# Side-chain replacements in a minibinder against a BadM/Rrf2 family regulator

The target was a BadM/Rrf2 family transcriptional regulator from Cyanobacteriota.

Target sequence: MQMKILRSPVSYSLLPAPYSLLKIFSLVELSCKSEYAILALLELATHYESGEPLQIRQIAVQKNIPDRYLEQLLATLRRGGLVKSVRGSKGGYLLAQEPWKINLFDVLVCLEGIDVHKCEDQVKSPSADQAILEEIWTEVRENANLVLKKYTLADICEKRNSRQQLDIMYYI

Starting minibinder sequence: PESLEEFFDRNFDNIFFFFAEKMGPEEFEAYYAGENDDGSEDERRERLFRLMQAYLEQGDEELRLFLRALQ

The predicted pose of the binder on its target:
């Protein structure tokens, strides 16, 4: 059976942009893929001490992620060594490492894969100004990466727990 | 030389998330999973393959550049 594309591509011309420059800039922003992956990992981290695997539906309902999307995210995270699966009626997913050993940079690297295009889209005669801007944005990206390396899944869980305790204190 | 189907299989994860981002996760999920989410994994993969082919036939430049970067 054939499913016809219900959406047409944009019919007006697209201005070309250096693909690698756009990808560099998007690494600073939190994509939907990255956000959902981090939320799924935080759910696994929250239940880490119980040792009980979580099923896809438990995570999907708790974090409001579509089931098949989450299934593919977990497959990606498993290939990257961040989760493992357990078979059986009481099976599901677990973190493959301790929550205090997984930082946000590790998660993003797992999701992005290998950059296979080093010079292809951006080498076409950059001006001196474009080269300077690329140097500045490299510095921005490097500093963003340092921040991401500071926070583990355990740190985020602890920050949430601390906020919940403050809320309780206000109601006593 | 690698067939289009072999290229798709090798890059399934990347192509999956490309279309999920392009359409939005909810719209993509509805297309990929099917009406009742009662098909096989092979049927879902075939739907994504056909989606990729349809966008290539329409000349979608964003997809073309993305796939070129995967080669």
């Amino acid at each position: 059976m054939q499913m016809k594309i219900l959406r047409s591509p944009v019919s007006y011309s697209l201005l070309p942009a250096p693909y690698s420059l756009l990808k560099i800039f998007s690494l600073v922003e939190l994509s939907c893929k990255s956000e959902y992956a981090i939320l799924a990992l935080l759910e696994l981290a929250t239940h880490y001490e119980s040792g009980e695997p979580l099923q896809i539906r438990q995570i999907a309902v708790q974090k409001n992620i579509p089931d098949r999307y989450l299934e593919q995210l977990l497959a990606t995270l498993r290939r990257g060594g961040l989760v493992k699966s357990v078979r059986g009626s009481k099976g599901g997913y677990l973190l493959a490492q301790e929550p205090w050993k997984i930082n946000l940079f590790d998660v993003l690297v797992c999701l992005e894969g290998i950059d296979v295009h080093k010079c292809e889209d951006q080498v076409k005669s950059p001006s001196a100004d474009q080269a300077i801007l690329e140097e500045i944005w490299t510095e921005v990206r490097e500093n963003a990466n340092l921040v991401l390396k500071k926070y583990t899944l355990a740190d985020i869980c602890e920050k949430r727990n601390s906020r919940q305790q403050l809320d309780i204190m206000y109601y006593i | 030389p690698e067939s289009l189907e072999e290229f798709f299989d090798r890059n399934f994860d990347n192509i999956f998330f490309f279309f999920a981002e392009k359409m939005g996760p909810e719209e993509f999920e509805a297309y990929y999973a099917g009406e009742n989410d009662d098909g096989s994994e092979d049927e879902r993969r075939e739907r994504l393959f056909r989606l990729m082919q349809a966008y290539l036939e329409q000349g979608d430049e964003e997809l073309r550049l993305f796939l070129r970067a995967l080669q």

Binding was never measured; every structure and outcome described here is a computed prediction.

## Phe12 to Trp, Glu29 to Asp and Phe66 to Tyr

Replacing binder Phe12 with Trp, Glu29 with Asp and Phe66 with Tyr greatly reduced predicted binding relative to the starting design. Originally, Phe12 lay against target Gln72, Phe66 grazed target Tyr19, and Glu29, in helix 2, hydrogen-bonded to the target backbone at Asp67, Arg68 and Tyr69. The variant could not be placed reliably. The shorter Asp may have fallen short of that backbone, although either aromatic change could have contributed.

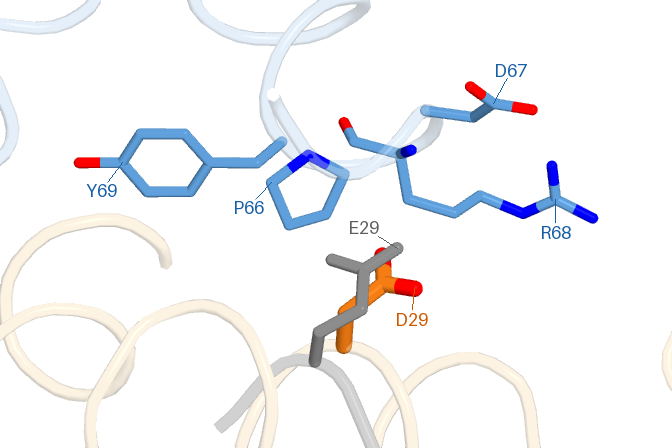
Glu29 to Asp beside target Pro66, Asp67, Arg68 and Tyr69, with the old side chain gray, the new one orange and target residues blue. The close-ups each come from a single predicted structure, whose polar contacts are dashed; the text counts only contacts that most of the models share.

## Tyr31 to Asn and Asp60 to Asn

With Asn replacing both Tyr31 and Asp60, predicted binding was essentially unchanged. Neither binder position, one in helix 2 and the other in a loop, made a lasting target contact before or after. The binder shifted on the target to no advantage, and the starting design was kept.

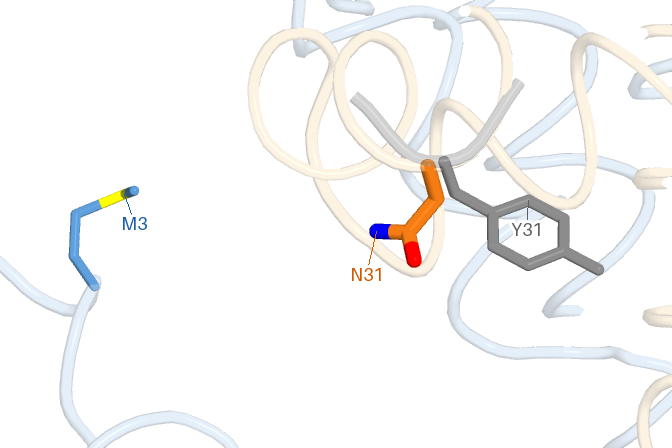
Tyr31 to Asn, shown with target Met3.

## Phe12 to Tyr, Glu27 to Gln and Glu61 to Leu

The variant combining Phe12 to Tyr, Glu27 to Gln and Glu61 to Leu ranked lower than the starting design. In binder helix 1, Phe12 had rested against target Gln72, which Tyr only brushed. The other two positions stayed out of contact. Looser packing was a possible cause, but was not tested separately.

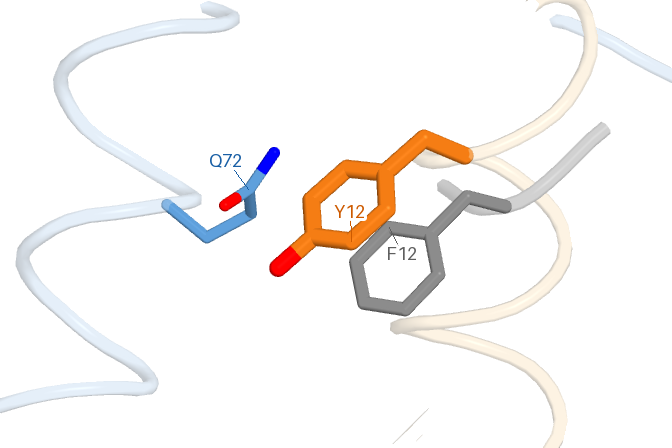
Phe12 to Tyr, with target Gln72.

## Phe17 to Tyr and Asp37 to Phe

Changing Phe17 to Tyr and Asp37 to Phe was predicted to diminish binding. In helix 1, Tyr17 kept the original ring's contacts with target Lys33, Tyr69, Gln72 and Leu73, and added hydrogen bonds to Thr76 and the backbone of Gln72 and Leu73. However, the binder's loop lost its salt bridge from Asp37 to target Arg68, the binder shifted, and its Phe12 left target Gln72. The added hydrogen bonds apparently did not offset these losses.

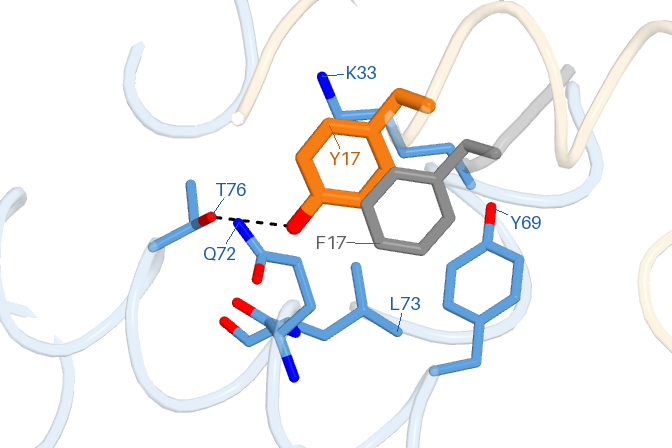
Phe17 to Tyr among target Lys33, Tyr69, Gln72, Leu73 and Thr76.

## Phe17 to Ile and Asp60 to Thr

Predicted binding was sharply reduced by Phe17 to Ile with Asp60 to Thr, and no dependable complex emerged. Binder position 60 lay outside the interface and had tolerated Asn, making position 17 the likelier cause. Although hydrophobic, the short, branched Ile probably could not fill the space of a flat ring.

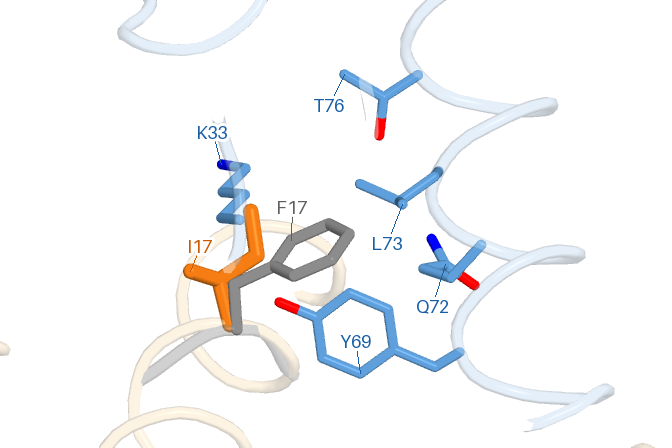
Phe17 to Ile, overlaid on the earlier pose, with target Lys33, Tyr69, Gln72, Leu73 and Thr76.

## Asp37 to Asn

The single replacement Asp37 to Asn ranked lower than the starting design. The binder shifted, and Asn hydrogen-bonded to target Arg68 through both side chain and backbone, but the salt bridge was gone. Because Asn resembles Asp in size and shape, the result suggested that the negative charge itself mattered.

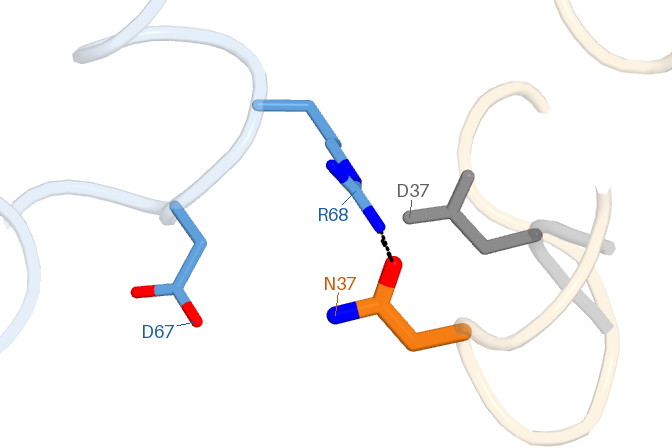
Asp37 to Asn, with target Asp67 and Arg68.

## Glu26 to Arg, Ala30 to Arg and Asn36 to Lys

Together, Glu26 to Arg, Ala30 to Arg and Asn36 to Lys improved predicted binding, and this variant became the best design so far. In helix 2, Glu26 had only skimmed target Pro66. With the binder repositioned, Arg26 lay along target Asn64 and Pro66 and hydrogen-bonded to the side chain and backbone of Asn64. Its length and donor groups plausibly suited this target loop. Binder positions 30 and 36 made no persistent contact, though their added charge could have played a part.

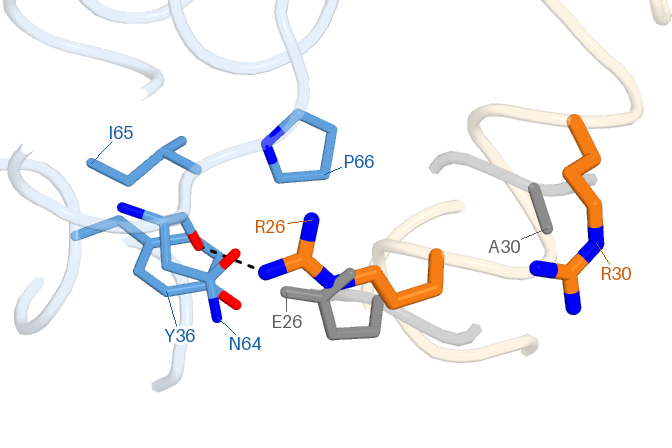
Glu26 to Arg and Ala30 to Arg, with target Tyr36, Asn64, Ile65 and Pro66.

## Phe16 to Leu and Asp37 to Asn

Pairing Phe16 to Leu with Asp37 to Asn greatly reduced predicted binding against the new best design. The ring of Phe16, in helix 1, had covered target Tyr69 and Gln72, while Asp37 had paired with target Arg68. The variant had no trustworthy placement. Asn37 had already been unfavorable alone, and losing the ring may have compounded the damage.

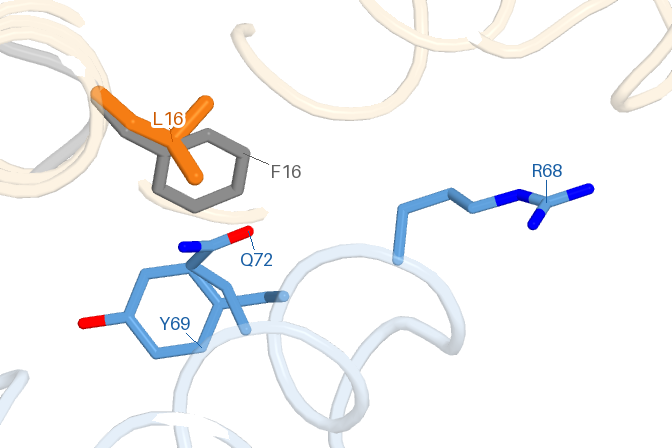
Phe16 to Leu, overlaid on the earlier pose, with target Arg68, Tyr69 and Gln72.

## Arg44 to Trp

On its own, Arg44 to Trp ranked far lower. Arg44, in binder helix 3, had pressed against target Arg68 despite their like charges. Trp made only glancing contact with target Arg68 and Gln72, and the binder moved. The packing of the flexible Arg seemed to be worth more than relief from repulsion.

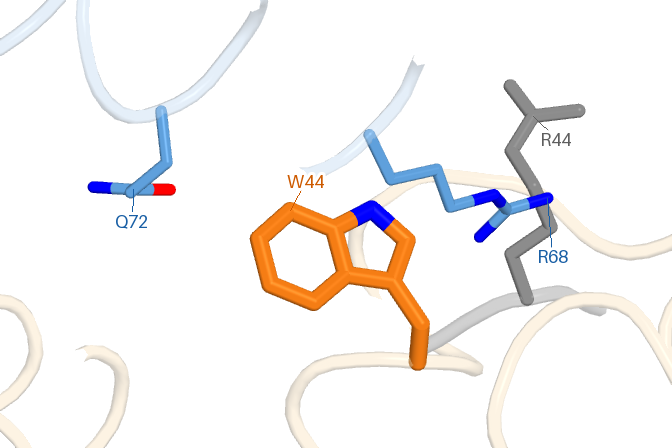
Arg44 to Trp, with target Arg68 and Gln72.

## Ala20 to Gly

Replacing Ala20 with Gly was predicted to boost binding, and the change was carried forward. Removing this methyl group from helix 1 gave up most of a contact with target Tyr69. The binder resettled, however, and its Glu21 now met target Ser31 and Cys32, hydrogen-bonding to the Cys32 backbone. Gly usually destabilizes helices, but here it probably made room for a better fit next door.

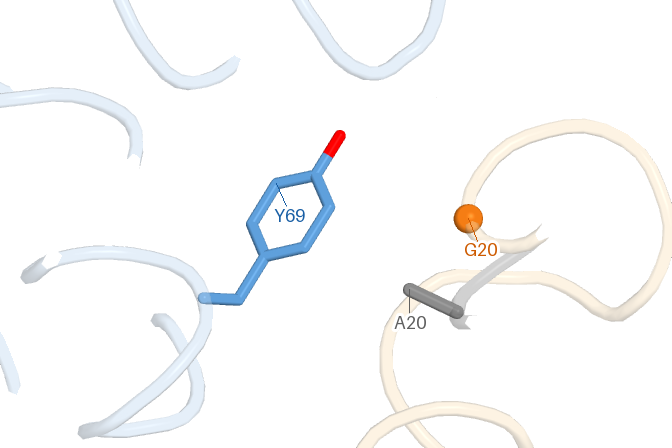
Ala20 to Gly, with target Tyr69.

## Tyr32 to Asp

Predicted binding fell steeply when Tyr32 was changed to Asp. The ring, in binder helix 2, had supported target Arg68, which Asp scarcely reached. As the binder shifted, its Phe12 and Asp37 lost packing against target Gln72 and Arg68, respectively, and its Asp13 lost a hydrogen bond to target Thr76. An opposite charge seemed a poor substitute for a broad surface beside Arg68.

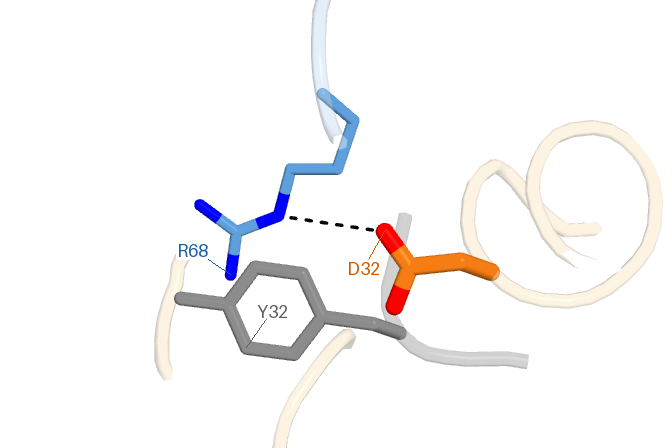
Tyr32 to Asp, with target Arg68.

## Phe17 to Leu, Glu21 to Asp and Leu51 to Phe

A variant with Phe17 to Leu, Glu21 to Asp and Leu51 to Phe ranked far lower, and its position on the target was uncertain. In the best design so far, Glu21 hydrogen-bonded to the backbone of target Cys32 and Lys33, while Leu51 lay outside the interface. Shortening the acid or removing the Phe17 ring could each have explained the result.

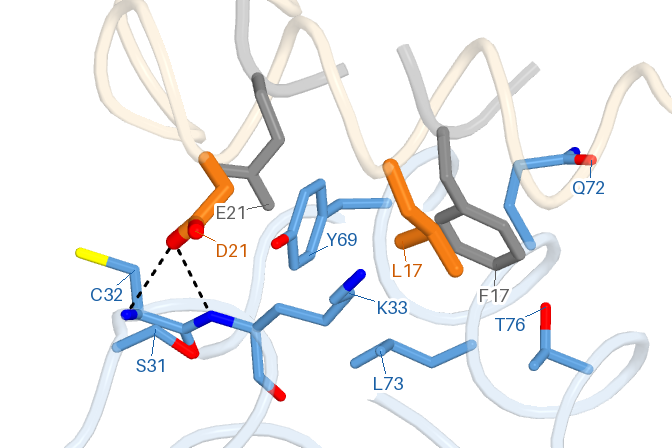
Phe17 to Leu and Glu21 to Asp, with target Ser31, Cys32, Lys33, Tyr69, Gln72, Leu73 and Thr76.

## Phe12 to Tyr, Arg44 to Asp and Leu51 to Phe

The replacements Phe12 to Tyr, Arg44 to Asp and Leu51 to Phe were predicted to diminish binding severely. Tyr12 stayed against target Gln72 and Phe51 grazed target Leu6, but Asp44 hardly met target Arg68. In the altered pose, binder Lys36 leaned on Arg68, while Asp37 lost its salt bridge and Asp13 its hydrogen bond to target Thr76. Although not isolated, the charge reversal may have disrupted the arrangement around Arg68.

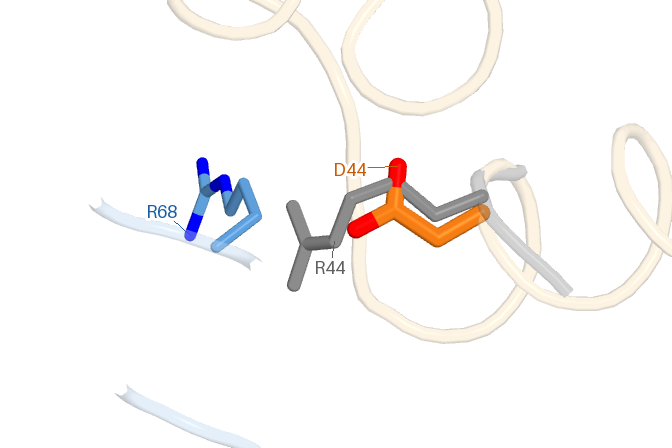
Arg44 to Asp near target Arg68, with the old binder overlaid on the new pose.

## Phe17 to Met, Glu21 to Arg and Phe28 to Lys

Combining Phe17 to Met, Glu21 to Arg and Phe28 to Lys greatly reduced predicted binding and left no credible complex. The binder lost its ring at 17, its hydrogen-bond acceptor at 21, and a helix 2 ring that had lightly touched target Tyr69. Their separate effects could not be distinguished.

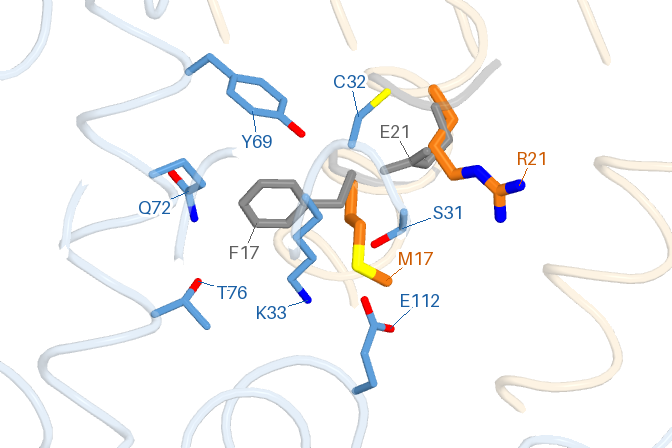
Phe17 to Met and Glu21 to Arg, overlaid on the earlier pose, with target residues including Ser31, Cys32, Lys33 and Tyr69.

## Glu21 to Asp, Lys22 to Gly and Arg26 to Lys

With Glu21 to Asp, Lys22 to Gly and Arg26 to Lys, the design ranked far lower. Asp21 hydrogen-bonded to target Tyr69 instead of the Cys32 and Lys33 backbone, and Lys26 kept target Pro66 but lost Asn64. Position 22 had no stable contact either way, though Gly may have loosened helix 1. A shift brought binder Phe66 and Ala69 against target Val116, evidently without compensating.

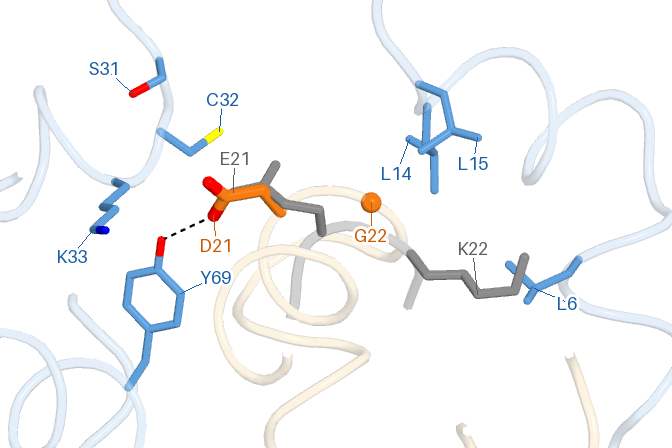
Glu21 to Asp and Lys22 to Gly, with target residues including Ser31, Cys32, Lys33 and Tyr69.

## Glu21 to Gln, Arg26 to Pro and Ala69 to Glu

Predicted binding was reduced by Glu21 to Gln, Arg26 to Pro and Ala69 to Glu. Gln21 preserved the contacts with target Ser31 and Cys32, but not the backbone hydrogen bond to Lys33. Pro26 lost target Asn64 and only brushed Pro66, while Glu69, in binder helix 4, skimmed target His117. The thinner contacts at 21 and 26 were the likeliest explanation.

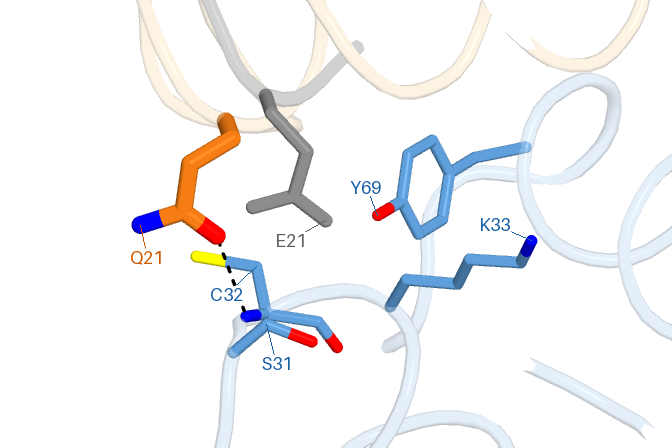
Glu21 to Gln, with target Ser31, Cys32, Lys33 and Tyr69.

## Asp13 to Glu and Arg26 to Trp

Changing Asp13 to Glu and Arg26 to Trp improved predicted binding, and both replacements were kept. In helix 1, Glu13 retained the salt bridge to target Arg79 and the hydrogen bond to Thr76, gaining packing on Thr76 but losing a hydrogen bond to Gln72. Trp26 spread across target Asn64, Ile65 and Pro66, hydrogen-bonding to target Tyr36 instead of the Asn64 backbone. Binder Pro25 gained contact with target Pro66, while Phe12 left Gln72. The broad indole plausibly suited the loop, but neither replacement was tested alone.

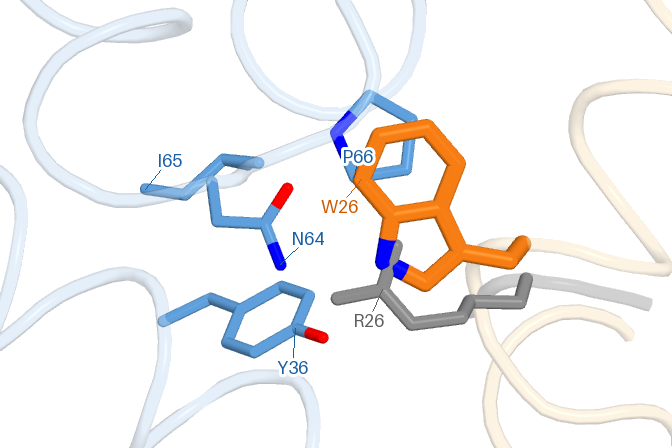
Arg26 to Trp, with target Tyr36, Asn64, Ile65 and Pro66.

## The final design and what the predictions favored

This last variant was the best overall and ranked far higher than the start. It carried Asp13 to Glu, Ala20 to Gly, Glu26 to Trp, Ala30 to Arg and Asn36 to Lys.

Final sequence: PESLEEFFDRNFENIFFFFGEKMGPWEFERYYAGEKDDGSEDERRERLFRLMQAYLEQGDEELRLFLRALQ

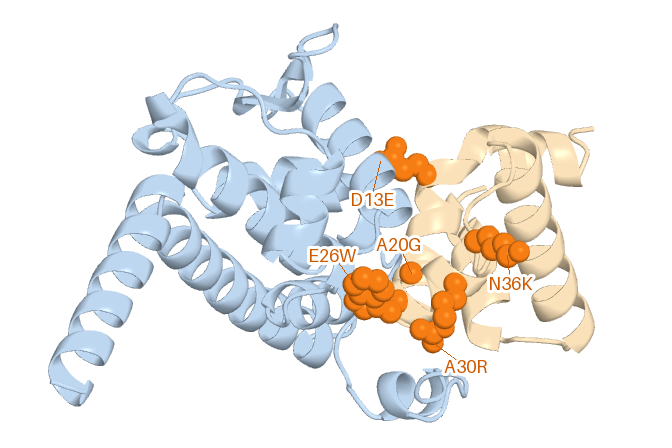
The final complex, with the target pale blue, the binder pale orange and side chains differing from the start as orange spheres.

The confidently modelled final interface rested mainly on the binder's first two helices. In helix 1, the predictions favored Phe16 and Phe17 against target Tyr69 and Gln72, an acid at 13 facing target Thr76 and Arg79, and Gly20 beside a Glu21 long enough to reach the target backbone at Cys32 and Lys33. In helix 2, they favored Pro25 and a large hydrogen-bond donor at 26, Trp in the best design, near target Tyr36 and Pro66, with Glu29 holding the target backbone from Asp67 to Tyr69. Target Arg68 was best accommodated by the binder's aromatic Tyr32, negative Asp37 and long Arg44 together.

The predictions disfavored variants that removed the rings at binder positions 16 or 17 or shortened the acids at 21 or 29, although those changes always came with others. The clearest things to avoid, each tested alone, surrounded target Arg68: neutralizing binder Asp37, exchanging Tyr32 for a small acid, and putting a bulky ring in place of Arg44.